Interviewer: The target is a tetratricopeptide repeat protein from Acetobacteraceae.

Target sequence: MNYQLSPYHRHFLFPTWIRRIRARKIIRLANQARDARQWSLATENFHEALKQVPHRYDLWVQYGHALKESGLIIDAELSYRIALHGNPECADTYLQLGHVLKLQNRLAEAKAAYQEASRLDPNLSKNI

Starting minibinder: MSRAERRRRAIEELLAELLRLAQKYASRFGRAVDRAGGGDDRARRRALRRERRRFRRAVRRRERELGLDDFPNTKDVADLVFDIAVQPA

Here is the predicted structure of the unmutated complex.
Amino acid sequence: MNYQLSPYHRHFLFPTWIRRIRARKIIRLANQARDARQWSLATENFHEALKQVPHRYDLWVQYGHALKESGLIIDAELSYRIALHGNPECADTYLQLGHVLKLQNRLAEAKAAYQEASRLDPNLSKNI
Amino acid sequence: MSRAERRRRAIEELLAELLRLAQKYASRFGRAVDRAGGGDDRARRRALRRERRRFRRAVRRRERELGLDDFPNTKDVADLVFDIAVQPA
């Protein structure tokens, strides 16, 4: 008898610790794809990891990176803003938000995001 | 107002709506599960599918109203935001 359920049923039945166990391999594969600059594969694996552990706001940042490198700039912006919803004082995430805003030619907003990144971590100013 | 500024405002509004809609339909899902007694997996699955579908429809409506219907992968991000609202932390 197969006691494992469909992916949707897993959302209903599995406690948080089981979902974290299931996510560990997926996160490793996502990180390996990212490190190898296989951005489409990284995007797929970060998406699958976030289906298991959507409150991992650090993974929303990594998902944003993979989306940005895949050319999905608006999706990347949304992913970074979700990460900031969960971790609103993360300087690196504001830096990345500035980058995707600049790619969209939203220069005043990019400047504001960079200023917030510098306010939260002054050492980041040399990367702007 | 410039075209770029209108797009900026639309994206900010979409994000705020996305979070609000996810919470709205997650609350409806929770109440449906409570009415079913909590242990009925079929009722839970039906409620989740129903409320996710309603959430997706509401998001698509707001995207159209905001002029953002050219975001081909926004559905994937939106579904993950719904998962934030319905899954335990």
């Amino acid at each position: 008898m197969n006691y494992q359920l469909s992916p949707y049923h897993r959302h209903f039945l599995f406690p948080t610790w089981i979902r974290r166990i299931r996510a560990r391999k997926i996160i490793r594969l996502a990180n390996q794809a990212r490190d190898a600059r296989q951005w489409s594969l990284a995007t797929e694996n970060f998406h699958e990891a976030l289906k298991q552990v959507p409150h991992r706001y650090d993974l929303w940042v990594q998902y944003g990176h993979a989306l940005k490198e895949s050319g999905l700039i608006i999706d990347a912006e949304l992913s970074y803003r979700i990460a900031l919803h969960g971790n609103p004082e993360c300087a690196d995430t504001y830096l990345q938000l500035g980058h995707v805003l600049k790619l969209q030619n939203r220069l005043a907003e990019a400047k504001a995001a960079y200023q917030e990144a510098s306010r939260l971590d002054p050492n980041l100013s040399k990367n702007i | 107002m410039s075209r770029a500024e209108r797009r900026r405002r639309a994206i900010e509004e979409l994000l705020a709506e996305l979070l609000r809609l996810a919470q709205k339909y997650a609350s409806r899902f929770g109440r449906a599960v409570d009415r079913a007694g909590g242990g009925d997996d079929r009722a839970r699955r039906r409620a989740l599918r129903r409320e996710r579908r309603r959430f997706r429809r509401a998001v698509r409506r707001r995207e159209r109203e905001l002029g953002l219907d050219d975001f081909p992968n926004t559905k994937d991000v939106a579904d993950l935001v719904f998962d934030i609202a319905v899954q335990p932390a």

Every structure and outcome here is a computed prediction, not a laboratory measurement.

The first step is I84Q in the binder. Which way does binding move?

Designer: Sharply downward, in the prediction. I84, on the binder's third helix, rests against target P54, H55 and W60 and makes a backbone hydrogen bond to H55. With glutamine, the binder has no reliable placement. A polar amide probably suits this patch of rings poorly.

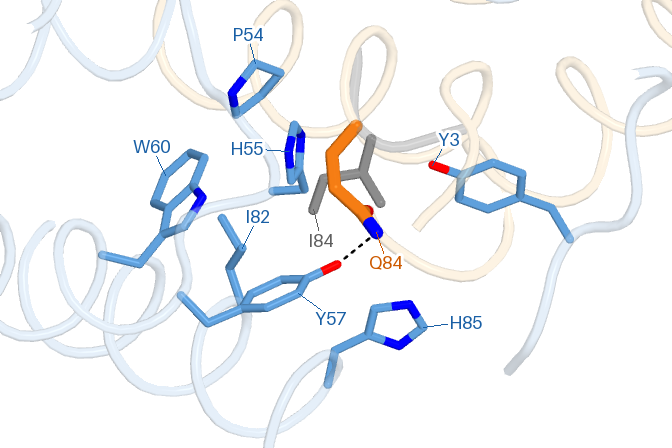
Binder I84Q near target P54, H55 and W60, with the old side chain gray, the new one orange and target residues blue. Each close-up shows one of several predicted models, with close polar atoms joined by dashes; a bond that most other predictions lack is treated as absent in the text.

Interviewer: Does E12Y with L80G improve or worsen binding?

Designer: It is predicted to worsen it greatly, leaving no dependable pose. Tyrosine removes the like-charge pairing of binder E12 with target E109. Glycine strips away the leucine that binder helix 3 lodges among target H47, L50, K51, W60 and Y63. I suspect that lost packing, though the mutations aren't separated.

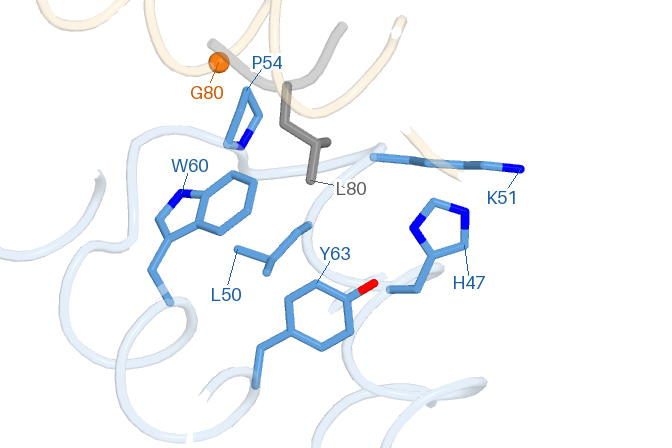
Binder L80G among target H47, L50, K51, W60 and Y63.

Interviewer: Might N73K with L80M bind more poorly?

Designer: Yes, much poorer binding is expected. Binder N73, on helix 3, only grazes target L72 and D75, while binder L80 is well surrounded. Methionine stays hydrophobic but trades leucine's branch for a flexible chain. The variant's position is too uncertain to read new contacts.

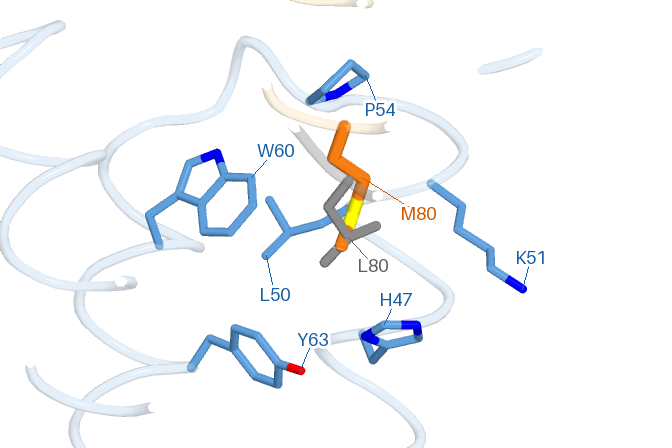
Binder L80M beside target H47, L50, W60 and Y63.

Interviewer: Does I84T hold the target more firmly than the current lead does?

Designer: No, far less firmly by prediction, with no settled pose. Threonine keeps isoleucine's branching but is smaller and carries a hydroxyl. Together with the glutamine result, that suggests target P54, H55 and W60 prefer a substantial nonpolar partner.

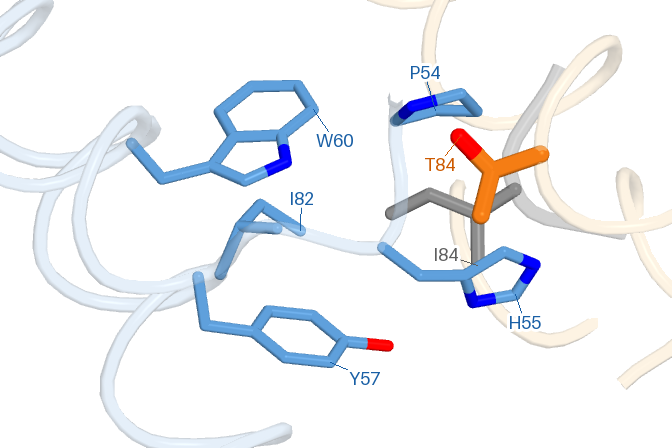
Binder I84T, laid onto the earlier design's pose, near target P54, H55 and W60.

Interviewer: In which direction does R52F take binding?

Designer: Steeply downward, as modelled. Neither arginine nor phenylalanine at this position on binder helix 2 keeps a steady contact with the target. The pose shifts, but the contacts don't explain the loss.

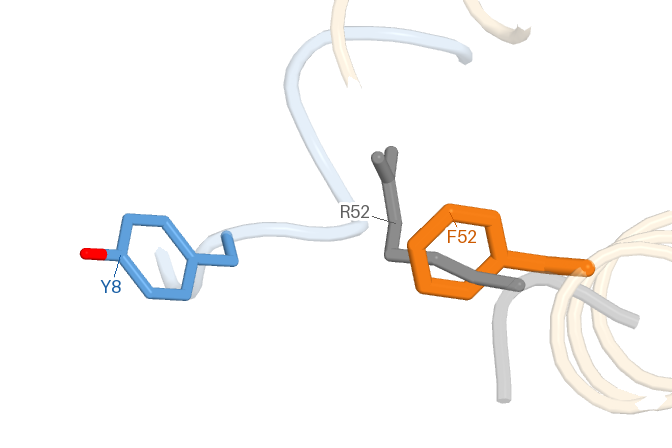
Binder R52F with target Y8.

Interviewer: Can you tell me whether D83V helps or hurts?

Designer: It hurts predicted binding badly. Binder D83, on helix 3, lies against target P54, and the valine variant cannot be placed with confidence. Valine might seem a natural neighbor for proline, but it removes a charge and adds a branch close to the backbone. Either could matter.

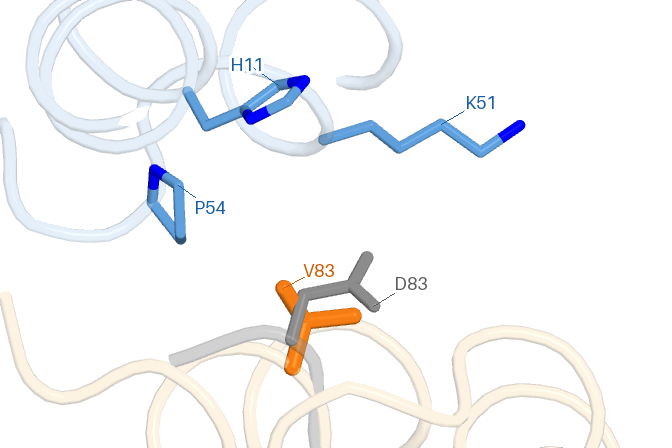
Binder D83V near target H11, K51 and P54.

Interviewer: Would you expect P88Y to bind more poorly?

Designer: Yes, I'd expect far poorer binding. P88, in the binder's tail, leans on target R19 and forms a backbone hydrogen bond with it. Tyrosine still touches and hydrogen-bonds to that arginine, but the pose moves, separating binder R8 from target R106 and binder V81 from target I82. Proline's rigidity may help position the tail.

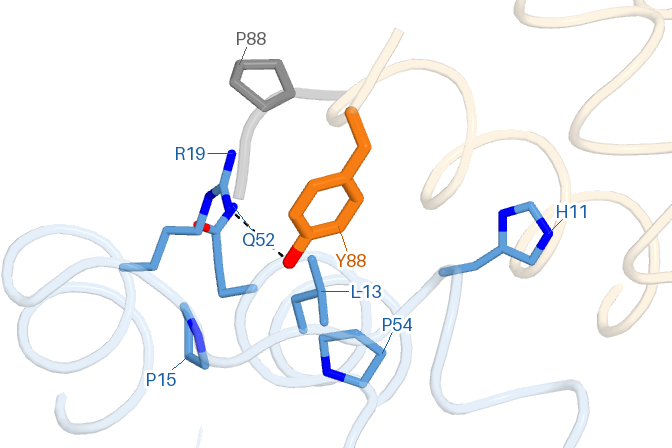
Binder P88Y near target L13, P15 and R19, with the old binder laid onto the new pose.

Interviewer: I'm curious whether T74V with L80K gives a firmer hold.

Designer: No, the computed hold is much weaker, and no trustworthy pose emerges. Binder T74, on helix 3, hydrogen-bonds to target D75, and valine has no hydroxyl to offer. Lysine brings a charge to where binder L80 meets target L50 and W60. Both changes could plausibly cost something.

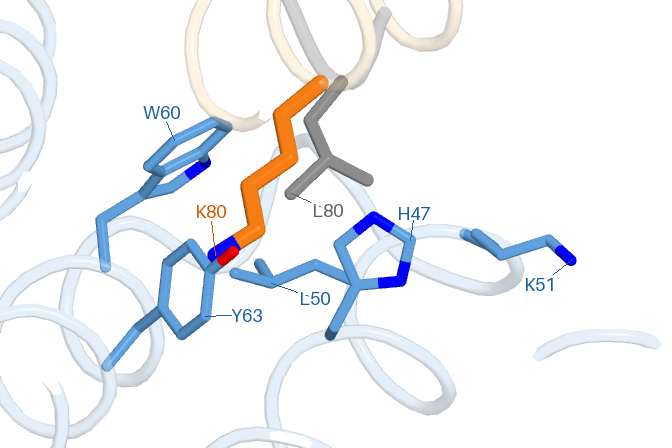
Binder L80K, laid onto the earlier design's pose, among target H47, L50, K51 and W60.

Interviewer: Which way does binding go for L48V with L80I?

Designer: Far downward, according to the prediction, with the placement unresolved. Valine shortens L48 on binder helix 2, which touches target F12. Isoleucine moves the branch of binder L80 toward the backbone. Both stay hydrophobic, so shape or helix preference may matter at either site.

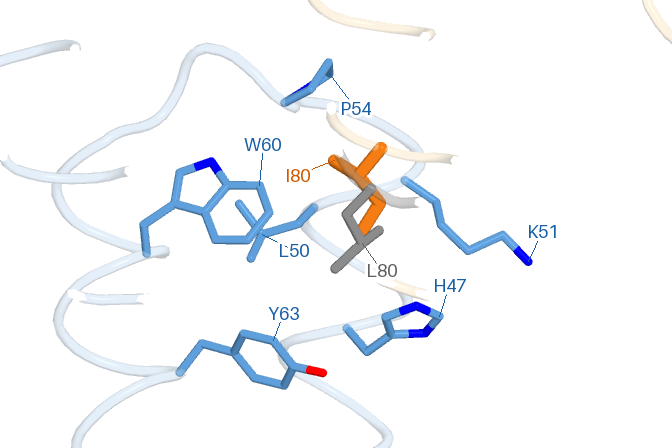
Binder L80I beside target H47, L50, W60 and Y63.

Interviewer: Does N73K alone improve or worsen binding?

Designer: It improves predicted binding and becomes the current lead. Where asparagine only skims target L72 and D75, lysine settles against both and reaches target L67. Binder P72 also gains contact with target L72. A long carbon chain ending in a positive charge seems suited to leucines beside an acid. This also points to L80M as the likely problem in the earlier pair.

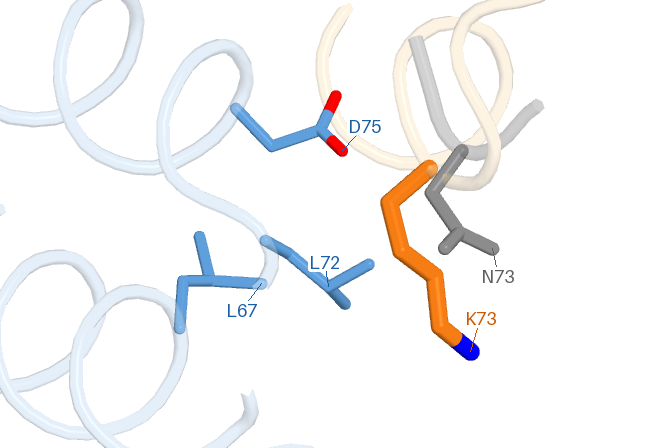
Binder N73K with target L67, L72 and D75.

Interviewer: Might adding V77I weaken binding?

Designer: No, it is predicted to bind better, and the mutation is carried forward. Valine, on binder helix 3, only brushes target W60, Y63, L78 and I82. Isoleucine makes solid contact with target D75 and L78, so its extra carbon probably fills a gap.

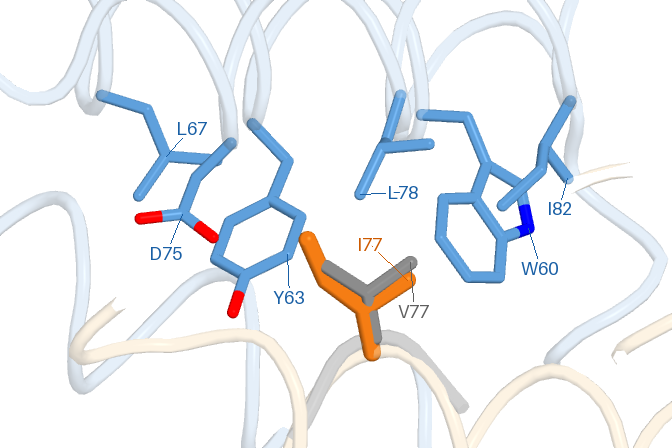
Binder V77I among target W60, Y63, D75 and L78.

Interviewer: Does L15E with L48P leave the target more firmly bound?

Designer: No, much less firmly in the model. L15, on binder helix 1, sits against target L78 and R81. Glutamate forms a salt bridge with that arginine but also approaches the target's negative E77. Binder L48 contacts target L13 in the current lead, whereas proline scarcely reaches target H11 and may disturb helix 2. The pose shifts and binder P88 loses its hydrogen bond to target R19. Either mutation could be responsible.

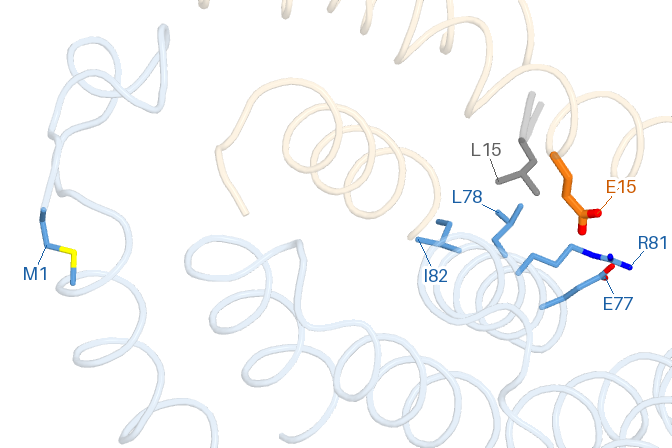
Binder L15E near target E77, L78 and R81.

Interviewer: What is the direction for L19I with P88T?

Designer: Strongly downward, as computed. L19, on binder helix 1, touches target Y3, L5 and H85, and isoleucine keeps only the histidine. Binder P88 has backbone hydrogen bonds to target R19 and H55, while threonine merely grazes the latter. Binder T74 also loses a hydrogen bond to target D75. Both mutated sites shed contacts, so I can't blame just one.

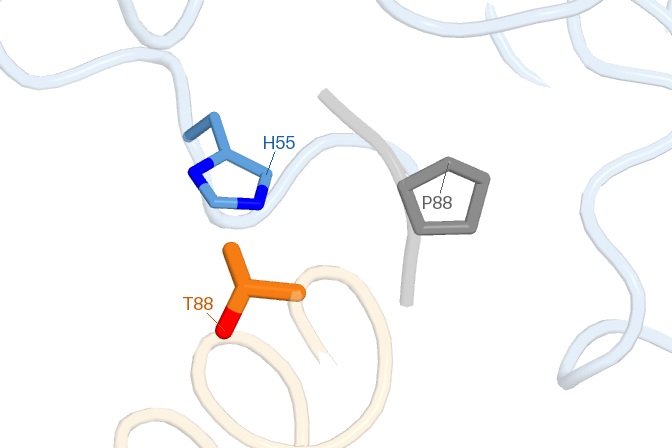
Binder P88T near target H55, with the old binder laid onto the new pose.

Interviewer: Is binding better or worse with T74E?

Designer: Worse, by prediction. The binder's threonine hydrogen-bonds to target D75, while glutamate hardly touches it, plausibly because the acids repel. The pose changes, taking binder P72 away from target L72 and binder K73 away from target L67.

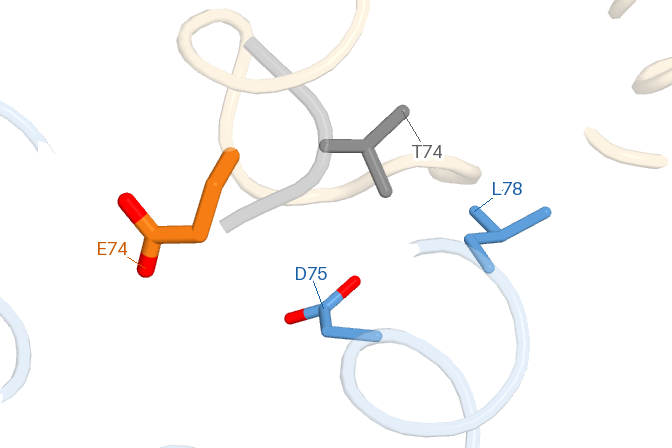
Binder T74E beside target D75 and L78.

Interviewer: Might I11V with F71S bind more poorly?

Designer: No, better binding is expected, and both mutations join the current lead. Binder I11 on helix 1 and F71 in the loop before helix 3 both rest on target I74. Valine keeps that contact and adds target E77 and L78, while serine hydrogen-bonds to target D75. Binder E12 gains a salt bridge with target R81 and binder R8 a backbone hydrogen bond to target R106, although binder L80 loses target Y63. Smaller side chains may let helix 1 sit closer, but the credit belongs to the pair.

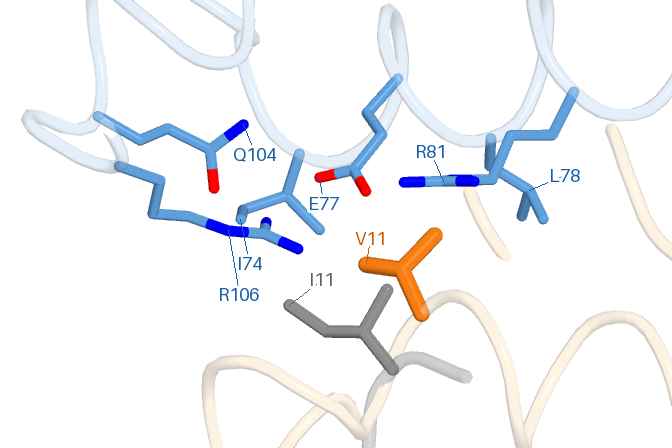
Binder I11V near target I74, E77 and L78.

Interviewer: Does S71L with Q87S hold the target more firmly?

Designer: No, about as firmly in the prediction, so the current lead stays. Leucine exchanges the hydrogen bond to target D75 for contact with target I74. In the binder's tail, serine gives up glutamine's contacts with target F12, R19 and P54 but retains the backbone hydrogen bond to H55. Some helix 1 contacts also disappear. These positions may be tolerant, or the effects may offset each other.

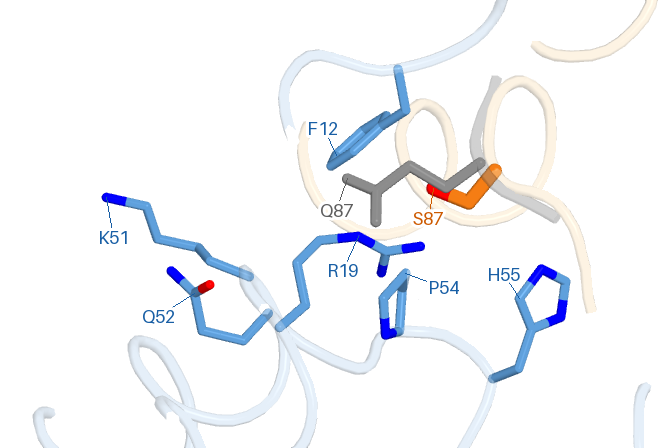
Binder Q87S near target F12, R19, P54 and H55.

Interviewer: Which design comes out best overall?

Designer: The one carrying I11V, F71S, N73K and V77I. It is predicted to bind far better than the start, with a confidently modelled interface.

Final sequence: MSRAERRRRAVEELLAELLRLAQKYASRFGRAVDRAGGGDDRARRRALRRERRRFRRAVRRRERELGLDDSPKTKDIADLVFDIAVQPA

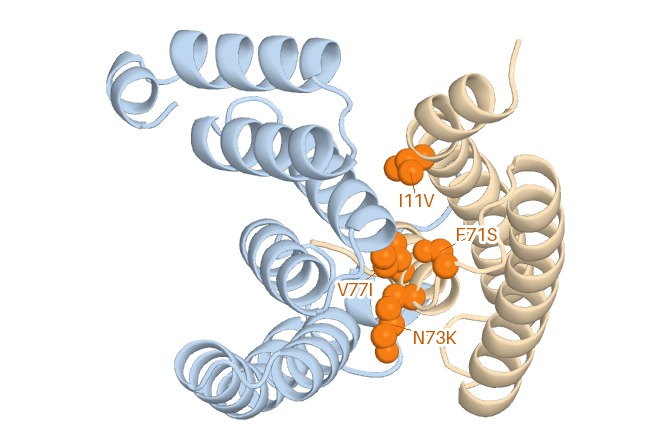
The whole final complex, with the target pale blue, the binder pale orange and side chains that differ from the start as orange spheres.

Interviewer: What does this target want from a binder?

Designer: The predictions favor a closely fitted nonpolar face on binder helix 3. Binder I77 meets target W60, Y63 and L78, binder L80 meets target H47, L50, K51 and W60, and binder I84 meets target P54, H55 and W60. Around target D75, they favor lysine at binder position 73, which also forms a salt bridge with target E44 in the final design, and threonine at 74.

On the binder's other surfaces, the smaller V11 and S71 are favored as a pair, along with proline at 88. Keeping binder L15, L19 and L48 looks prudent, though they change only in paired mutations, as does L80.

The predictions disfavor polar replacements for binder I84, an acid facing target D75, and the swaps tried at binder R52, L80, D83 and P88. A new hydrogen bond or salt bridge appears to be worth little when the surrounding fit is lost.